The binder covered a mostly helical surface on a DUF3791 domain-containing protein from Bacteroidales, running from the N-terminal tail along the first helix and across to neighbouring aromatic and aliphatic side chains.

Target sequence: MMTLTQKKQEFAVFCIESVAARMGVTGAEIYAELYRLGAVEPLLFDSYEVLHTQSKERIVDEVMQVMREWKEREQHGRS

Starting minibinder, 70 residues: PSEEELREGLETYRELNARIDELQELARSDPERAEEAEREIAELKARVIALFEELGMPEFAEAIRREQAQ

Predicted structure:
Amino acid sequence: MMTLTQKKQEFAVFCIESVAARMGVTGAEIYAELYRLGAVEPLLFDSYEVLHTQSKERIVDEVMQVMREWKEREQHGRS
Amino acid sequence: PSEEELREGLETYRELNARIDELQELARSDPERAEEAEREIAELKARVIALFEELGMPEFAEAIRREQAQ
């Protein structure tokens, strides 16, 4: 039986690979962007319980949407 | 890391996790072997931590360290 940490990490890997495949880039590029945004824990790990039951396409849509929102917030500073 | 290095590293990660899962079940089901299983689990987790650091994924490594420290 896997621990919650193990489940979250396998889910995070699945997300990185699935987003990379959708966008036609490497998983390393997706991880680097998530890391730069500070999103690995709050988007991938902390969302596990809500997102892991969803379809692959829904999960990828959600991750991509949040990445876009965080980039916009970063560009505008305080908003 | 290169695309190939990441792919290979994540494959190794999955293999290590599968072995950890087996040992966690052994520790629950066989009290006489639990102490040895937990020692092996700790060694395998150290290998996973090192792997994530090598792959440039420090937040993954840190999550395991945090789990071990609680």

All structures and outcomes were computed, with each edit's effect inferred from a predicted interface rather than measured.

Initially, the binder's first helix lay along target Glu10, Val13 and Glu17, while its third helix faced target Gln9, Ala12, Tyr31 and Phe45. Each variant was made from and compared with the reference, the best design so far. Residues below belong to the binder unless marked as the target's.

The first variant changed aspartate 21 to glutamate and phenylalanine 60 to leucine, and was predicted to bind more weakly. Asp21 had hydrogen-bonded to the backbone of target Met1 and Met2, and Phe60 had rested against target Gln9, Ala12, Tyr31 and Phe45. The variant could not be placed reliably, leaving its contacts and each edit's share unknown.

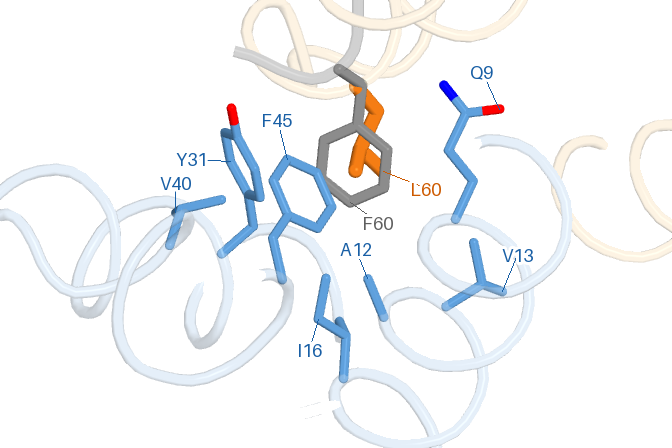
Phenylalanine 60 to leucine near target Gln9, Tyr31 and Phe45, with the old side chain gray, the new one orange and target residues blue. The close-ups each come from a single predicted structure, whose polar contacts are dashed; the text counts only contacts that most of the models share.

With phenylalanine 60 to tyrosine alone, computed binding went down sharply. No dependable binding arrangement emerged. Tyrosine only adds a hydroxyl, so this largely nonpolar site may have lacked room or a partner for it.

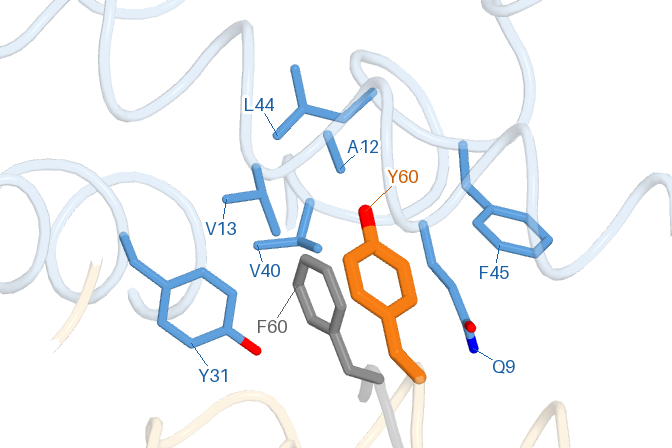
Phenylalanine 60 to tyrosine among target Ala12, Tyr31, Leu44 and Phe45.

Changing threonine 12 to valine and alanine 63 to methionine raised computed binding greatly, and this variant became the reference. Ala63 had only grazed target Thr5 and Gln9, whereas methionine lay against both and reached target Lys8 and Phase45. Position 12 made no lasting contact either way, and several hydrogen bonds shifted elsewhere. The long, flexible methionine probably filled spare space, though neither edit was tested alone.

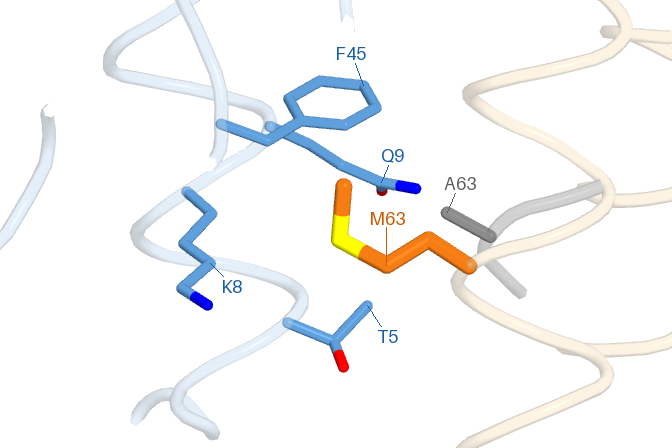
Alanine 63 to methionine beside target Thr5, Lys8, Gln9 and Phe45.

A variant with methionine 63 to tyrosine and arginine 66 to isoleucine was predicted to bind much more weakly. Tyr63 hydrogen-bonded to target Lys8 but lost contact with target Gln9, and Ile66 gave up arginine's salt bridge to target Glu41. The stiffer ring, the missing charge or both could have been responsible.

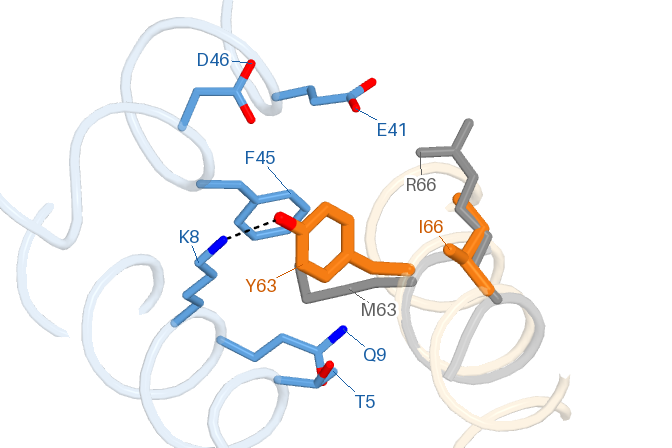
Methionine 63 to tyrosine and arginine 66 to isoleucine near target Lys8, Glu41 and Phe45.

Computed binding also fell steeply with glutamate 3 to histidine and glutamate 67 to aspartate. His3 stayed against target Thr26 but lacked glutamate's hydrogen bonds to the backbone of target Gly27 and Ala28. Asp67, one carbon shorter than before, no longer bonded to target Thr3. Losing polar contacts at both ends of the interface may have added up.

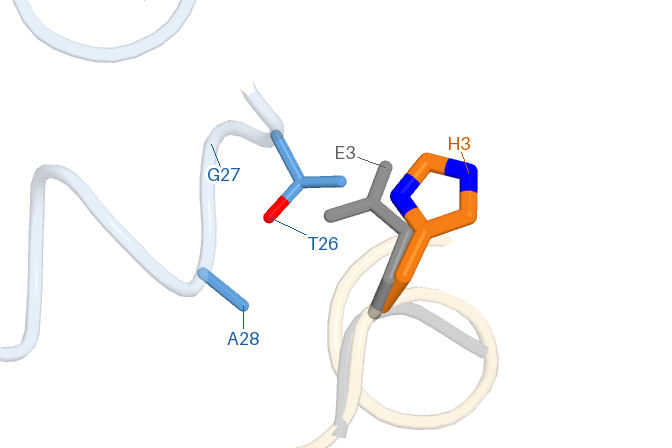
Glutamate 3 to histidine beside target Thr26, Gly27 and Ala28.

The single edit of phenylalanine 60 to isoleucine left predicted binding far weaker. The reference's ring had touched target Gln9, Ala12, Val40 and Phase45, while the variant's placement was uncertain. A smaller, branched side chain presumably could not span that site.

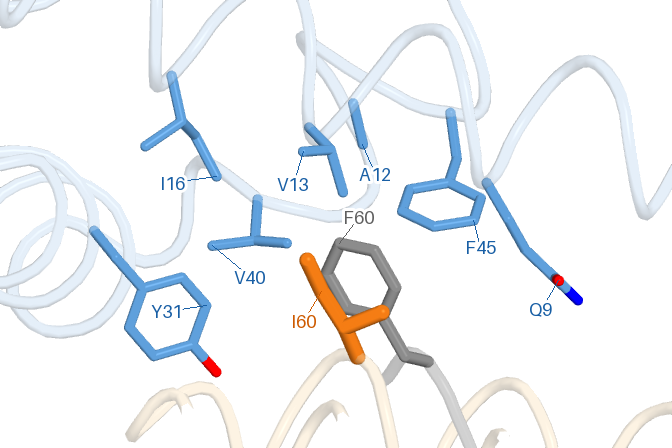
Phenylalanine 60 to isoleucine among target Gln9, Ala12, Val40 and Phase45.

With leucine 6 to phenylalanine and tyrosine 13 to phenylalanine, the binder was predicted to bind more tightly, and both edits were carried forward. Phe6 kept leucine's contacts with target Gly27 and Ala28 and added target Tyr31. Phe13 traded a hydrogen bond to target Gln9 for packing along target Gln9, Glu10 and Val13, and Asn17 regained a bond to target Glu10. Broader packing plausibly outweighed the lost hydrogen bonds, which included those from Glu3 to the target's backbone.

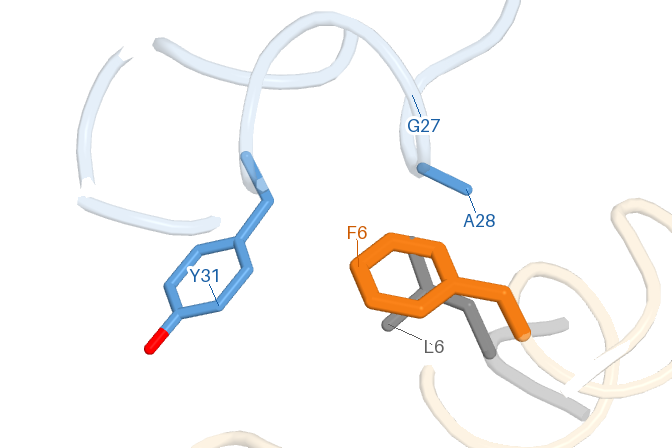
Leucine 6 to phenylalanine beside target Gly27, Ala28 and Tyr31.

Aspartate 21 to glutamate, paired with glutamate 59 to lysine, left computed binding about the same, and neither edit was kept. Glu21 still held the target's first two residues. Lys59 formed a salt bridge with target Glu41, but Glu62 now sat near that same negative charge and Phe6 left target Tyr31, so gains and losses may have cancelled.

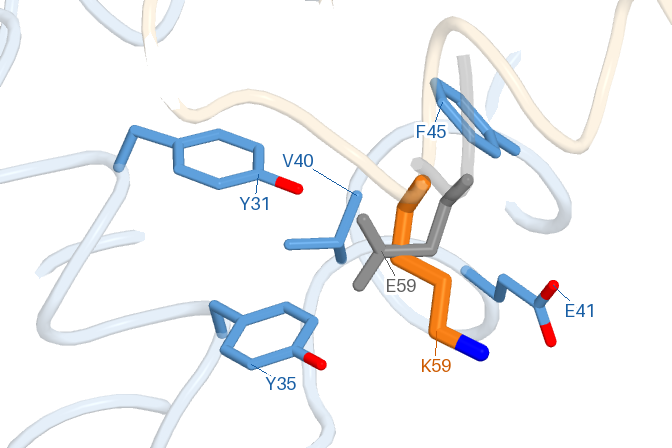
Glutamate 59 to lysine near target Tyr35, Val40 and Glu41.

Computed binding went down with glutamate 3 to leucine and isoleucine 64 to arginine. Leu3 still touched target Thr26, and Arg64 added a hydrogen bond to target Gln9 while remaining against it. Gln24, however, lost its bonds to target Met1 and Gln6. That loss, or the cost of partly burying a charge, may have outweighed the new bond.

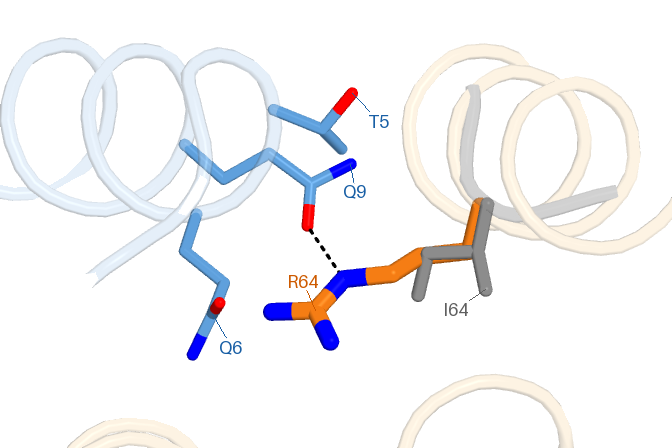
Isoleucine 64 to arginine near target Thr5, Gln6 and Gln9.

The variant combining phenylalanine 13 to isoleucine and phenylalanine 60 to isoleucine was predicted to bind more weakly. Ile13 merely brushed target Gln9, and Ile60 lost the ring's contacts with target Ala12 and Val40, suggesting that both sites were underfilled. The contacts did not explain why the drop was milder than for Ile60 alone in the earlier reference.

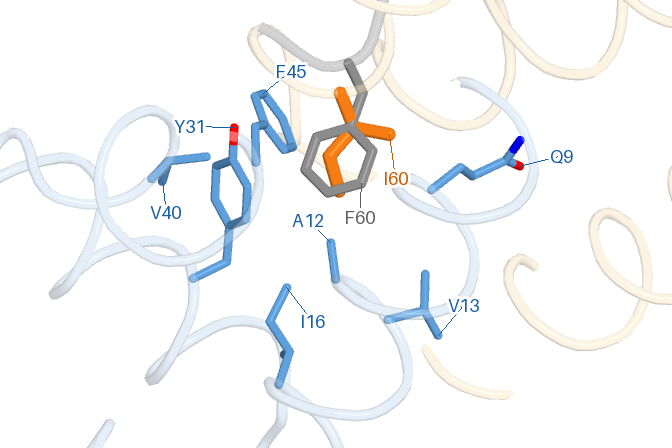
Phenylalanine 60 to isoleucine near target Gln9, Ala12, Tyr31 and Val40.

Changing arginine 14 to asparagine and isoleucine 20 to serine brought a large fall in computed binding. The salt bridge from Arg14 to target Glu17 disappeared, and nearby Phe13 and Asn17 lost contacts too. Position 20 scarcely met target Gln6 in either form. The lost charge pair was the more visible explanation, although serine might also have destabilized the helix.

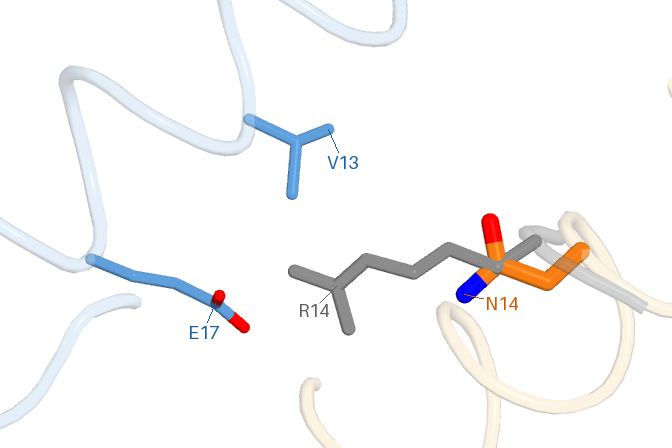
Arginine 14 to asparagine opposite target Val13 and Glu17.

Phenylalanine 13 to tyrosine, together with glutamate 67 to asparagine, made predicted binding much weaker. Tyr13 kept the ring's packing and added a hydrogen bond to the backbone of target Glu10. Asn67 bonded to target Thr5 in place of target Thr3, and Phe6 slipped off target Tyr31. These modest shifts did not clearly account for so large a drop.

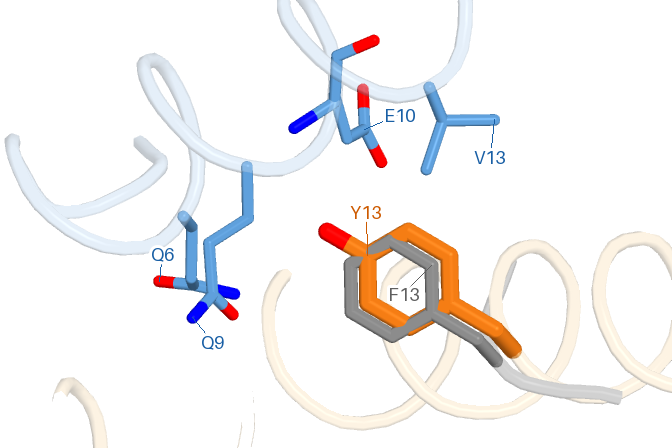
Phenylalanine 13 to tyrosine beside target Gln9, Glu10 and Val13.

Computed binding went up with glutamate 59 to proline, making this variant the reference. Proline stayed against target Tyr35 and Val40 but gave up a hydrogen bond to target Tyr31, so contacts alone did not explain the gain. Proline often suits a helix's first turn, and it may have steadied the start of the third helix.

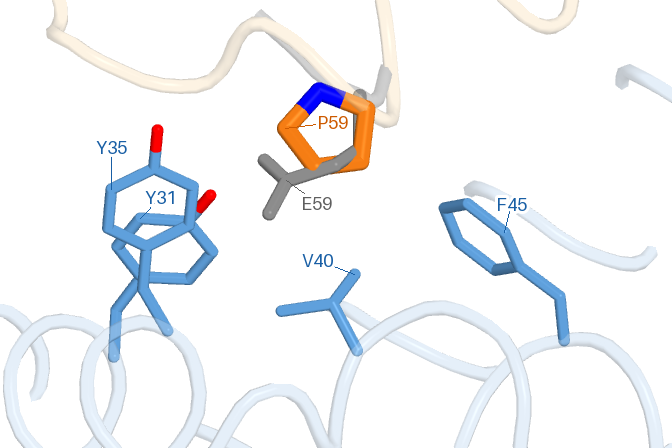
Glutamate 59 to proline near target Tyr31, Tyr35 and Val40.

A variant carrying only phenylalanine 13 to leucine was predicted to bind far more weakly. Leucine made no lasting contact where the ring had covered target Gln9, Glu10 and Val13. Arg14 also lost its salt bridge and Asn17 its hold on target Gln6, suggesting that the ring helped seat its polar neighbours.

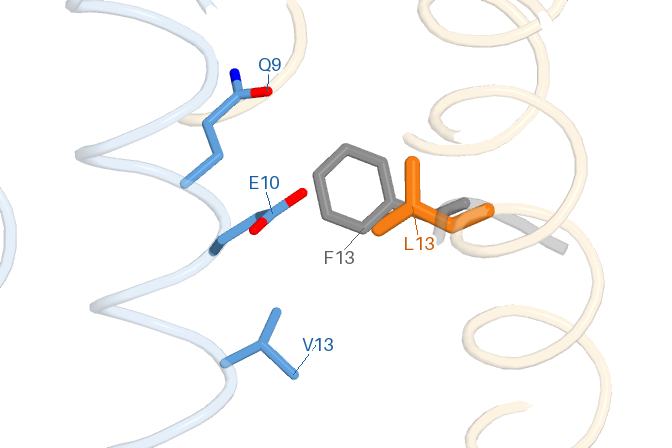
Phenylalanine 13 to leucine beside target Gln9, Glu10 and Val13.

Arginine 28 to glutamine made little difference to computed binding, and the reference stood. Arginine had only skimmed target Met1 and glutamine made no steady contact, so there was probably little to lose at this edge.

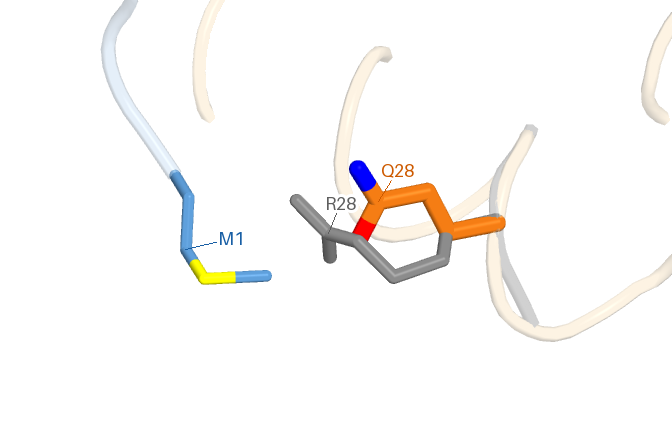
Arginine 28 to glutamine near target Met1.

Changing phenylalanine 6 to leucine and glutamine 24 to lysine lowered computed binding. Leu6 fell short of target Tyr31, and Lys24 lacked glutamine's hydrogen bonds to target Gln6 and the backbone of target Met1. Either loss could have contributed.

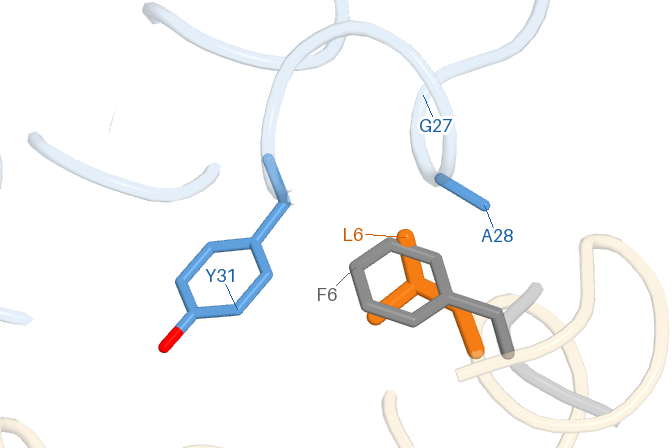
Phenylalanine 6 to leucine beside target Gly27, Ala28 and Tyr31.

With leucine 10 to proline and phenylalanine 60 to aspartate, computed binding dropped steeply. Leu10 had rested on target Val13 and Phe60 in its largely nonpolar site, but the variant gave no trustworthy complex. Proline in mid-helix breaks backbone hydrogen bonding, and a carboxylate is costly to bury, so both edits were plausible causes.

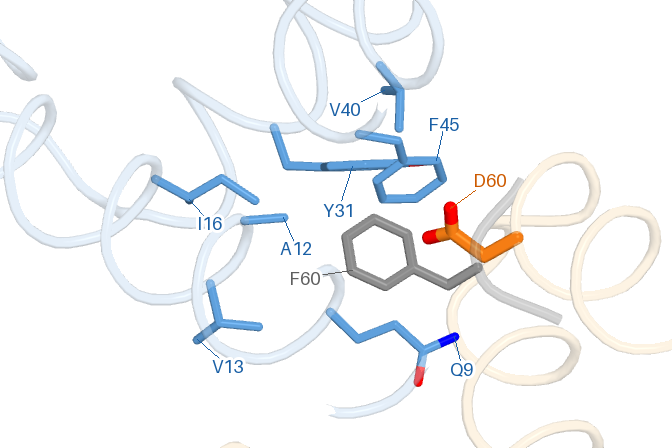
Phenylalanine 60 to aspartate, with the variant laid onto the reference's pose, near target Ala12, Tyr31 and Phe45.

Glutamate 3 to arginine left predicted binding essentially unchanged and was not kept. Arg3 lost a hydrogen bond to target Thr26 but still lay against it, and Leu10 gained contact with target Glu17. The sign of the charge here apparently mattered little.

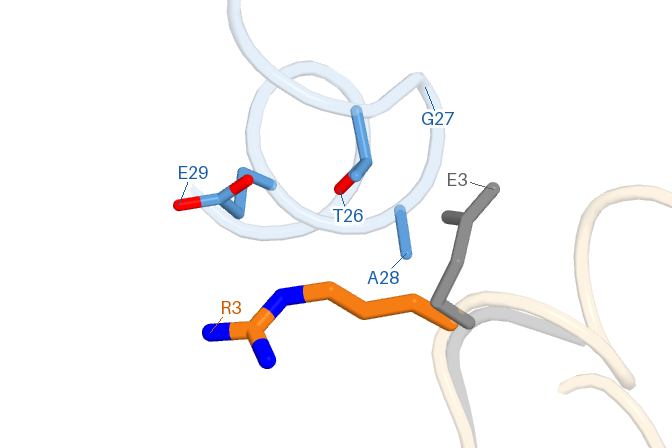
Glutamate 3 to arginine near target Thr26, Gly27, Ala28 and Glu29.

The best design overall was the variant that introduced Pro59, which also carried Phe6, Val12, Phe13 and Met63. It was predicted to bind much more tightly than the starting design, with a confidently modelled interface.

Final sequence: PSEEEFREGLEVFRELNARIDELQELARSDPERAEEAEREIAELKARVIALFEELGMPPFAEMIRREQAQ

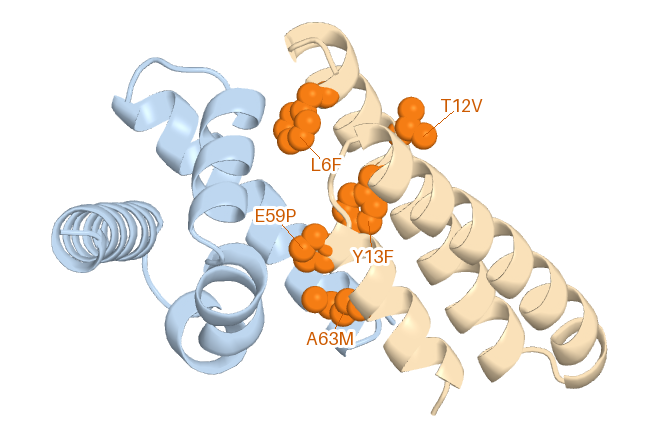
The whole final complex, with the target pale blue, the binder pale orange and side chains that differ from the start as orange spheres.

The predictions favored a binder anchored by two phenylalanines: Phe60 among target Gln9, Ala12, Tyr31, Val40 and Phe45, and Phe13 along target Gln9, Glu10 and Val13. They also favored proline at 59 and, on evidence from paired edits, a flexible nonpolar methionine at 63 reaching target Phase45 and an aromatic ring at 6 reaching target Tyr31. Around that core, the preferred designs kept positive Arg14 opposite target Glu17, Asn17 and Gln24 bonding to the target's first helix, an acidic residue at 21 by the target's N-terminus, and Glu67 long enough to reach target Thr3.

The predictions disfavored every replacement tried at 60, even tyrosine, and aliphatic side chains at 13. Variants that shortened 67, removed the arginine at 14 or 66, or put arginine at 64 or proline at 10 also lost computed binding, though always alongside another edit. An added hydrogen bond or salt bridge did not ensure tighter predicted binding when existing contacts were lost in the same variant.